# Changing a minibinder against peptide deformylase

Target, peptide deformylase from Aquificota: MTYEIRTWPDKILKQKMKEVDFFSDGKLKEYVDVMFKKMYELDGVGLAANQIGIPYRIIVIDTTVREEEGEKGVKLVLINPQIVEKEGEIESTEGCLSFPGVQITIPRAERVKVKAKDINGNDIEIEGKDFLSVVLQHEIDHINGIPFINYLPPVKKRMVLEKYMKSRKKEALKAR

Starting binder: DLFEEAKEYVDWLDHPEDILFVAVVFLELNGMPKSWADKMRKYFKEVLKKNPNITRDEALALVREQYEKYLKQ

Backbone model:
Amino acid sequence: MTYEIRTWPDKILKQKMKEVDFFSDGKLKEYVDVMFKKMYELDGVGLAANQIGIPYRIIVIDTTVREEEGEKGVKLVLINPQIVEKEGEIESTEGCLSFPGVQITIPRAERVKVKAKDINGNDIEIEGKDFLSVVLQHEIDHINGIPFINYLPPVKKRMVLEKYMKSRKKEALKAR
Amino acid sequence: DLFEEAKEYVDWLDHPEDILFVAVVFLELNGMPKSWADKMRKYFKEVLKKNPNITRDEALALVREQYEKYLKQ
């Protein structure tokens, strides 16, 4: 089995992922290890499991590789995460490993509170602000099947998708 | 079936207007002549002016209908 990055319009990116209930199984550790490996390989700061074809509610984050002013980097494994509080609004310029070559500016909550389980099945609670808030929202959206282009106004969304589709067709022709 | 390929891109867009116009972009990039794509855009603008509350399924049906007309020419 290969854990290749899945790109729009792959169906796994638009579906709500399954809850994890196999904490005593070595399978969860295996998934988390490969997710970090792929995330680093692709120079990401976060990855959702469905982005590499794993149909479970697992996200990994490592912001220590790109610290933001006023916020220390963290390395997180969140299982079955759910945003339970949102406050404020900031503009965020984001890329996505599942939309190669796309970078857009969209609104995000400035602060979120997330409830999840850790890799051992223990309840945890994370509060994210600024950059960490953005990364948490981005990755949790993936496991809920919500692409970040959904936050764009209609005209911009069409322009971004046109450019993306053109780029993907060009890449497909080169691969022949 | 080029319509089915276009549907993969648009099927999860929430707004019917986005479904209509993104599908035209896909079809034009994949061989539909600009003259036909422009006719589709003009037609879709007229449809939306008369019925701004079309559903997602209605938008998909309009795209299929226009694509099939193109194939029959």

All structures and binding outcomes here come from computation, not measurement.

## Step 1: V25->R/N30->D

V25->R/N30->D is predicted to make the binder neither tighter nor looser than the start. On helix 2, D30 turns a hydrogen bond with target K169 into a salt bridge. R25 keeps valine's contacts with target E162 and M165 but brings positive charge near K166, so the effects may cancel. The start remains the running best.

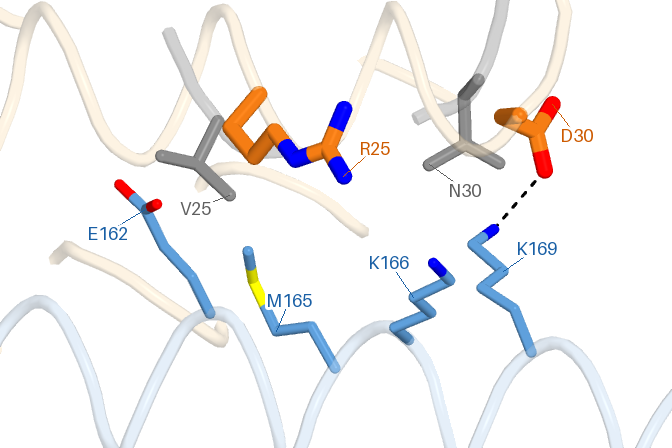
V25->R/N30->D near target E162, M165, K166 and K169, with old side chains gray, new ones orange and target residues blue. Here and below, any dashes link polar atoms that lie close in one sampled model; the text counts only contacts that most of the models share.

## Step 2: W12->F/I19->L

The predicted binding call for W12->F/I19->L is a large loss. Binder loop residue W12 rests against target W8, K14 and P147, while binder I19 makes no lasting contact. The variant cannot be placed reliably, and neither change can be blamed alone. Both are dropped.

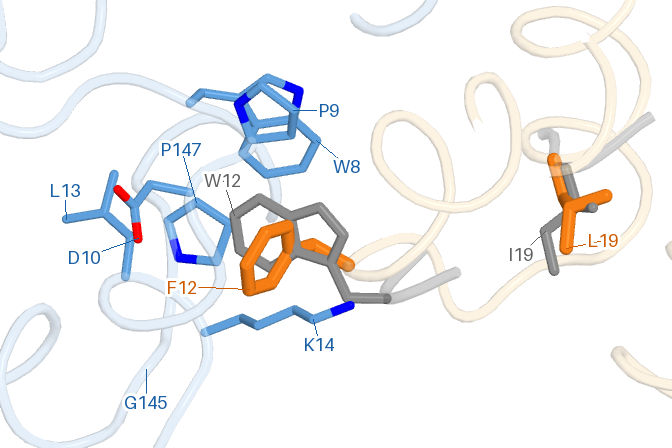
W12->F/I19->L laid onto the earlier pose, near target W8, K14 and P147.

## Step 3: Y9->T

The Y9->T variant is expected to bind the target worse. From helix 1, Y9 spans target W8, P9 and M165, and threonine is plausibly too short to replace that ring. The variant's position is uncertain, and tyrosine stays.

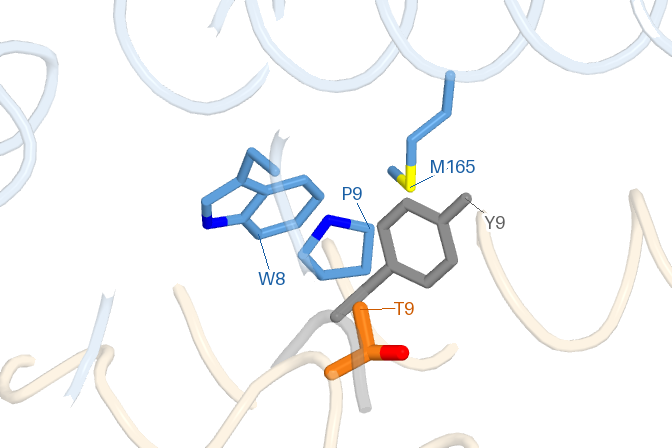
Y9->T beside target W8, P9 and M165.

## Step 4: D18->R/L29->F

D18->R/L29->F makes modelled binding much looser than in the running best. Binder D18 pairs with target R158, and binder L29 lies against target M165 and K166. No dependable complex emerges, but arginine could repel R158, and phenylalanine may fit poorly. Neither is kept.

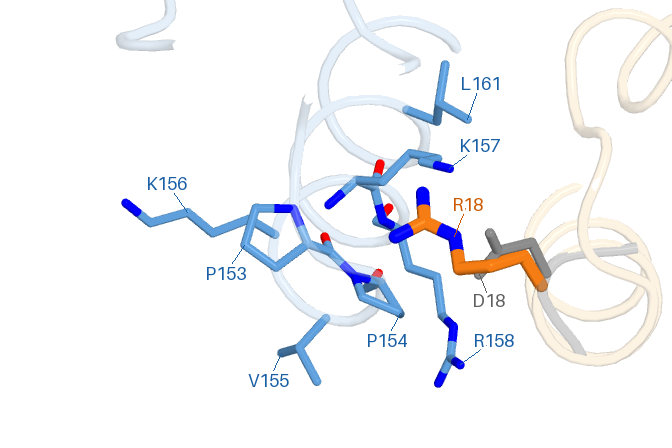
D18->R laid onto the earlier pose, near target P154, K157 and R158.

## Step 5: E17->Y

The computed binding call for E17->Y is essentially no change. A salt bridge from helix 2 to target R158 gives way to a glancing contact, while binder Y9 picks up target Y164. That bridge seems dispensable, perhaps because binder D18 also pairs with R158. The start stands.

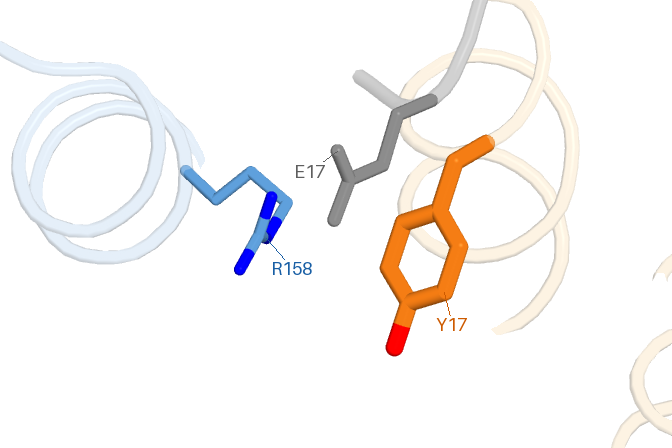
E17->Y beside target R158.

## Step 6: V25->F

The V25->F variant is predicted to bind the target far better. F25 keeps target E162 and M165 and reaches K166, suggesting that a larger nonpolar group covers more of the methionine and its neighbors' carbon chains. Binder Y9, W12 and L29 gain target Y164, K157 and K169 respectively, although binder E17 loses its salt bridge. This becomes the running best.

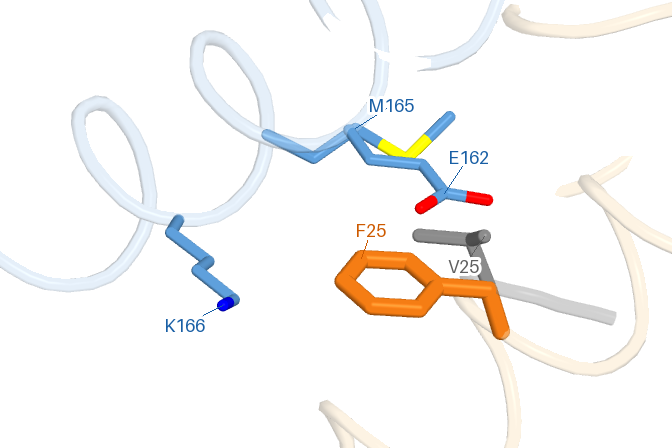
V25->F beside target E162, M165 and K166.

## Step 7: E8->A/F25->L

E8->A/F25->L is expected to give a tighter binder than the running best. On helix 1, A8 only grazes target P9 and loses a backbone hydrogen bond to K14. Binder L25 retains target E162 and M165 but releases K166.

Nearby, binder D11 trades its salt bridge with target K14 for a backbone hydrogen bond, and binder W12 bonds to the backbone of target P9. This resettling may help, though neither change is isolated. Both carry forward.

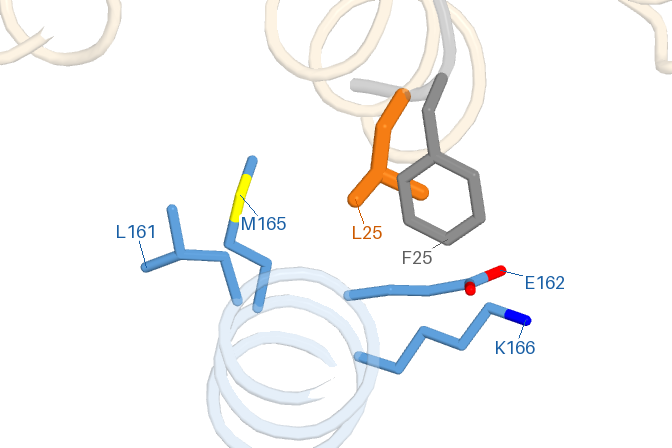
F25->L among target L161, E162, M165 and K166.

## Step 8: L13->M

The modelled binding call for L13->M is a large loss. Either side chain only brushes target L161, so direct contacts do not explain it. Binder W12 loses its hold on target P9 as other contacts shift, hinting that the flexible methionine alters the loop. Leucine stays.

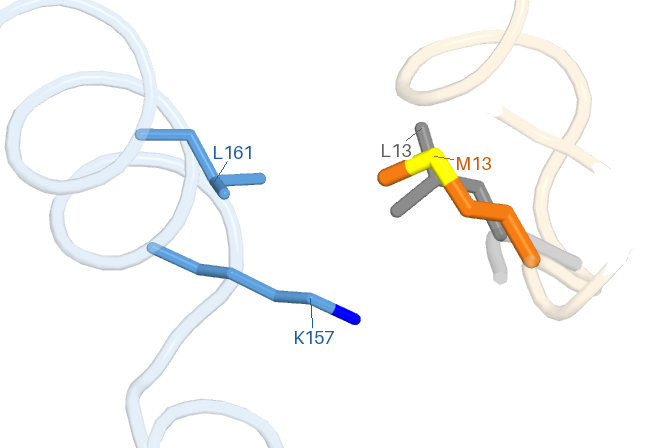
L13->M near target K157 and L161.

## Step 9: W12->I/V22->A

The W12->I/V22->A variant is predicted to bind better. I12 keeps target W8 and P147, leaves P9, L13 and K14, and settles against I149, N150 and K157, with a backbone hydrogen bond to K157. On helix 2, A22 only skims target M165, where valine made firm contact.

Binder A8 and Y9 gain backbone hydrogen bonds to target K14 and W8, while binder E17 and D18 lose salt bridges to target R158 and K157. Smaller side chains may let the backbone sit closer, but the credit cannot be divided. The pair joins the running best.

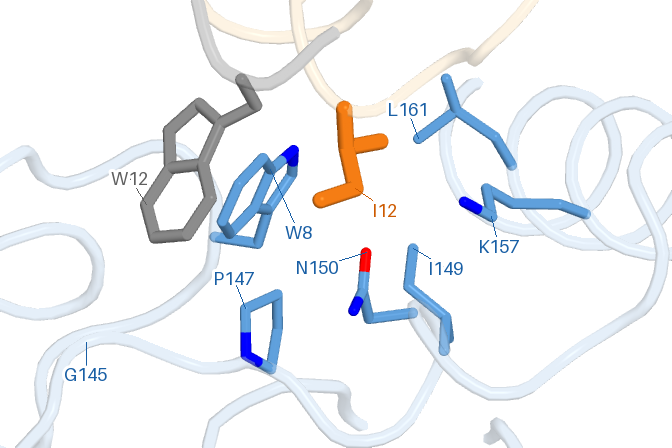
W12->I among target W8, P147, I149, N150 and K157.

## Step 10: Y9->A/D14->L

Y9->A/D14->L is computed to make a much looser binder. Alanine removes the ring lying against target P9, Y164 and M165, and leucine removes the loop charge paired with target K157. The variant has no reliable placement. Either loss could matter, the first echoing step 3, and both changes are discarded.

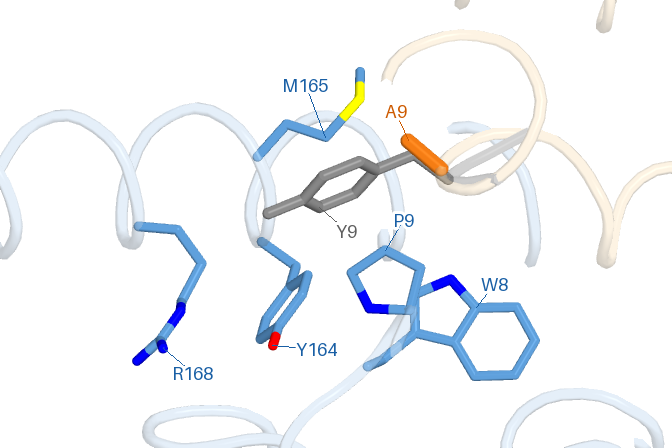
Y9->A laid onto the earlier pose, near target W8, P9, Y164 and M165.

## Step 11: V10->N

The predicted binding call for V10->N is a loss. Both residues sit at the fringe of target L161, yet binder L25 loses target M165. The effect may be indirect, with polar asparagine unsettling helix 1. Valine stays.

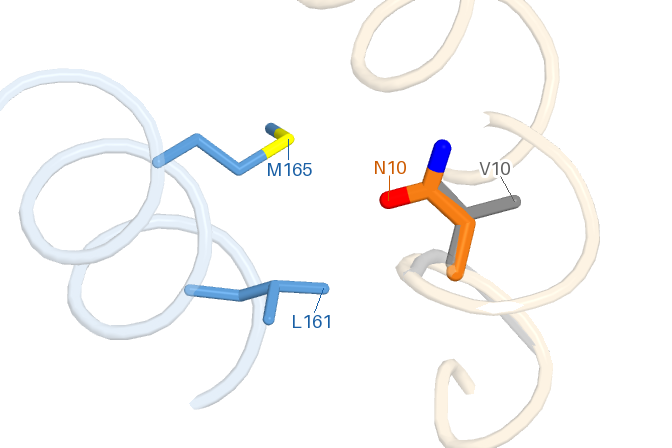
V10->N near target L161 and M165.

## Step 12: A8->E/L25->K

The A8->E/L25->K variant is expected to bind far worse. E8 loses target P9 and the backbone bond to K14, and binder K25 abandons target E162, M165 and K166. Repulsion from K166 may contribute, although arginine here is tolerated in the different setting of step 1. Neither change is kept.

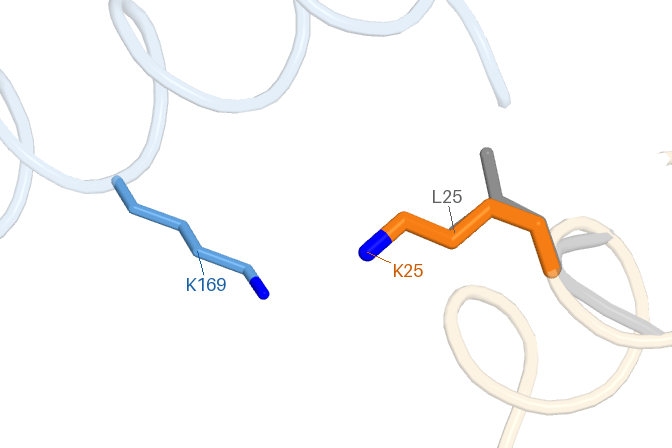
L25->K with target K169, the old binder laid onto the new pose.

## Step 13: I12->T/D18->Q

I12->T/D18->Q is predicted to loosen binding greatly relative to the running best. Threonine would put a hydroxyl among nonpolar target W8, P147 and I149, and neutral glutamine cannot keep the salt bridge to target R158. Without a trustworthy complex, both explanations are tentative. The pair is dropped.

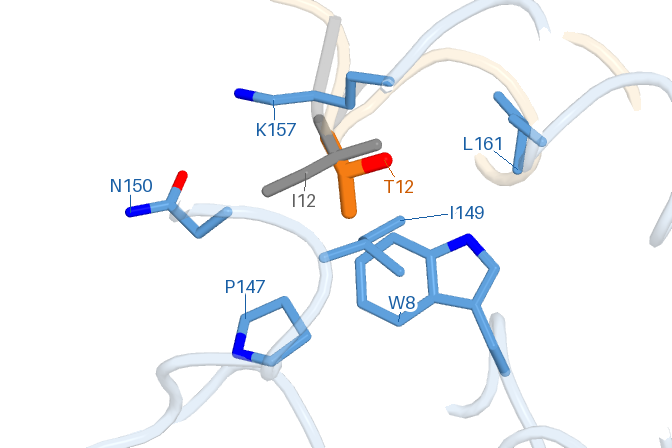
I12->T laid onto the earlier pose, near target W8, P147 and I149.

## Step 14: L13->E/L25->V

The computed binding call for L13->E/L25->V is a large loss. Binder L13 now lies along target K157, R158 and L161, where a charge may be costly to bury despite the basic neighbors. Valine at binder position 25 would shorten the reach toward target K166. The variant's placement is unresolved, and both leucines stay.

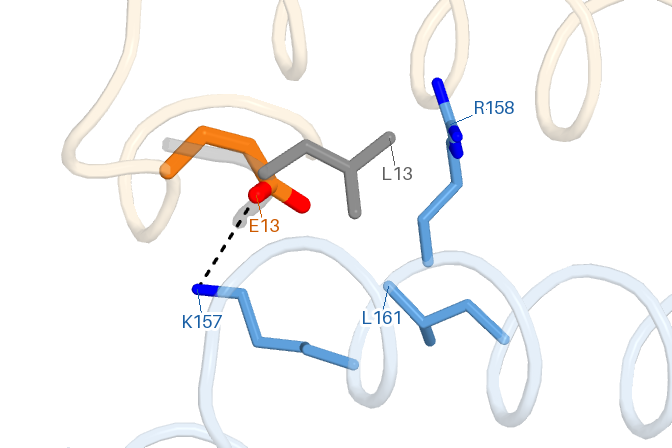
L13->E beside target K157, R158 and L161.

## Step 15: A8->W/H15->V

The A8->W/H15->V variant is expected to bind much worse. The tryptophan touches target P9 and K11 but lacks the backbone bond to K14, while binder V15 keeps histidine's contact with target P154. Binder I12 stops packing against target N150 and K157, so added bulk may displace the loop. Neither change carries forward.

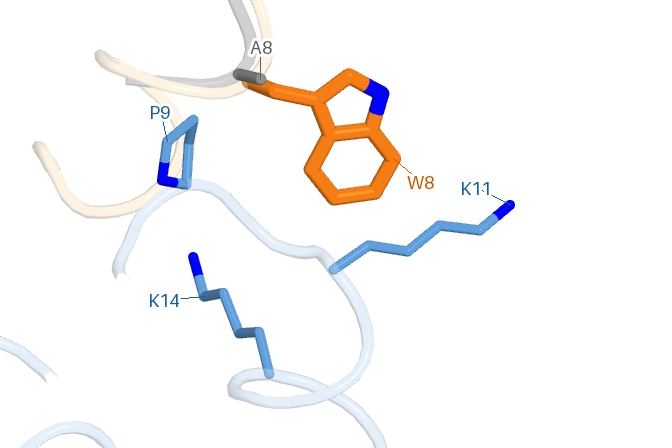
A8->W near target P9, K11 and K14.

## Step 16: A8->I/L13->I

A8->I/L13->I is computed to yield a far looser binder. I8 keeps target P9 without the backbone bond to K14, and binder I13 holds target R158 but loses K157 and L161. Branching next to the backbone may fit poorly at either site. The running best stands.

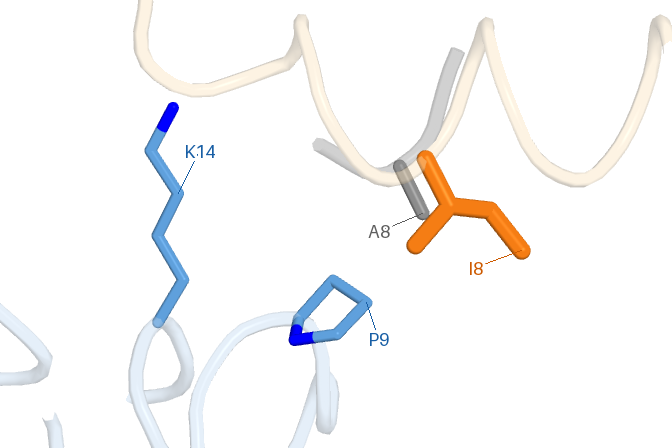
A8->I beside target P9 and K14.

## Step 17: D11->V/L13->F

The expected binding call for D11->V/L13->F is a large loss. Valine cannot form the salt bridge with target K14, and a rigid ring may not fit leucine's place along target K157, R158 and L161. No credible complex is available to settle the cause, and both changes are dropped.

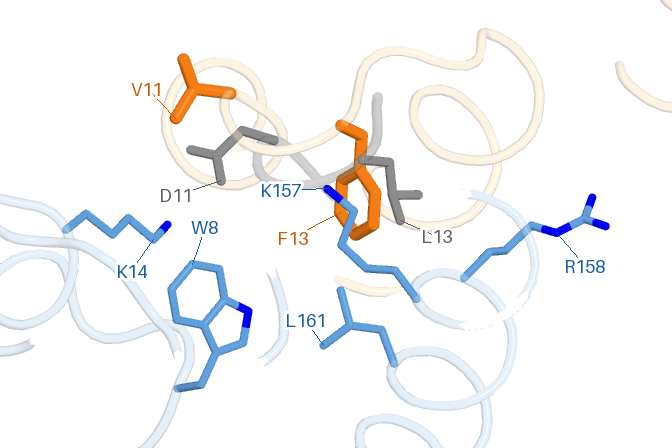
D11->V/L13->F near target W8, K14, K157, R158 and L161.

## Step 18: D18->E

The D18->E variant is predicted to bind worse. E18 touches target P154 and R158 but loses the salt bridge, and binder A8 loses its backbone bond to target K14. Since the charge is unchanged, the extra length presumably spoils the geometry. Aspartate stays.

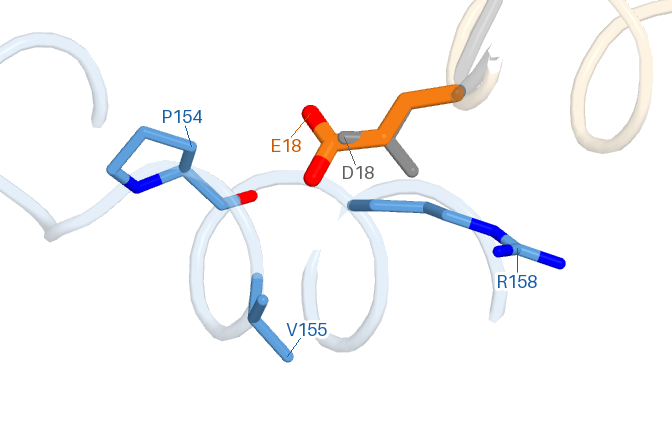
D18->E near target P154, V155 and R158.

## The final design and what the target wants

The overall best comes from step 9. It carries E8->A/W12->I/V22->A/V25->L and is predicted to bind far better than the start, with a confidently modelled interface.

Final binder: DLFEEAKAYVDILDHPEDILFAAVLFLELNGMPKSWADKMRKYFKEVLKKNPNITRDEALALVREQYEKYLKQ

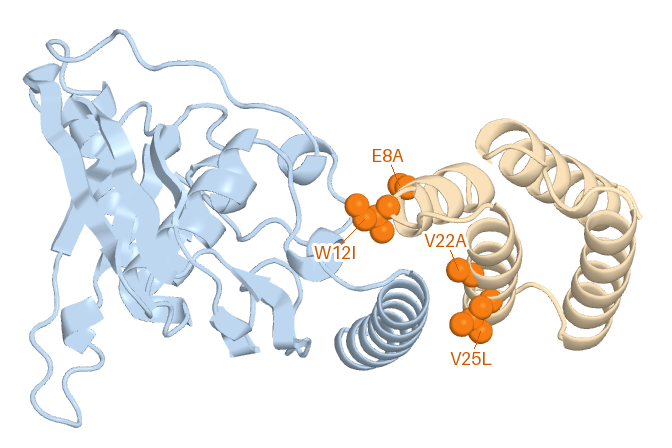
The final complex, target pale blue and binder pale orange, with side chains that differ from the start as orange spheres.

On binder helix 1, the predictions favor a small A8 beside target P9, an aromatic Y9 spanning target P9, Y164 and M165, and an acidic D11 facing target K14. In the binder loop, they favor a compact, nonpolar I12 against target W8, P147 and I149, leucine at 13 along target L161, and an acidic D14 for target K157.

On binder helix 2, they favor the short aspartate at 18 for target R158 and a sizeable nonpolar residue at 25, leucine or phenylalanine, over target M165. Binder F21, F26 and L29 complete that face, and alanine at 22 is favored alongside I12.

Several preferences rest on paired changes and so are less certain. With that caveat, the predictions argue against bulk at binder position 8, losing the ring at 9, polar residues at 10 or 12, replacing L13 or D18, and lysine at 25.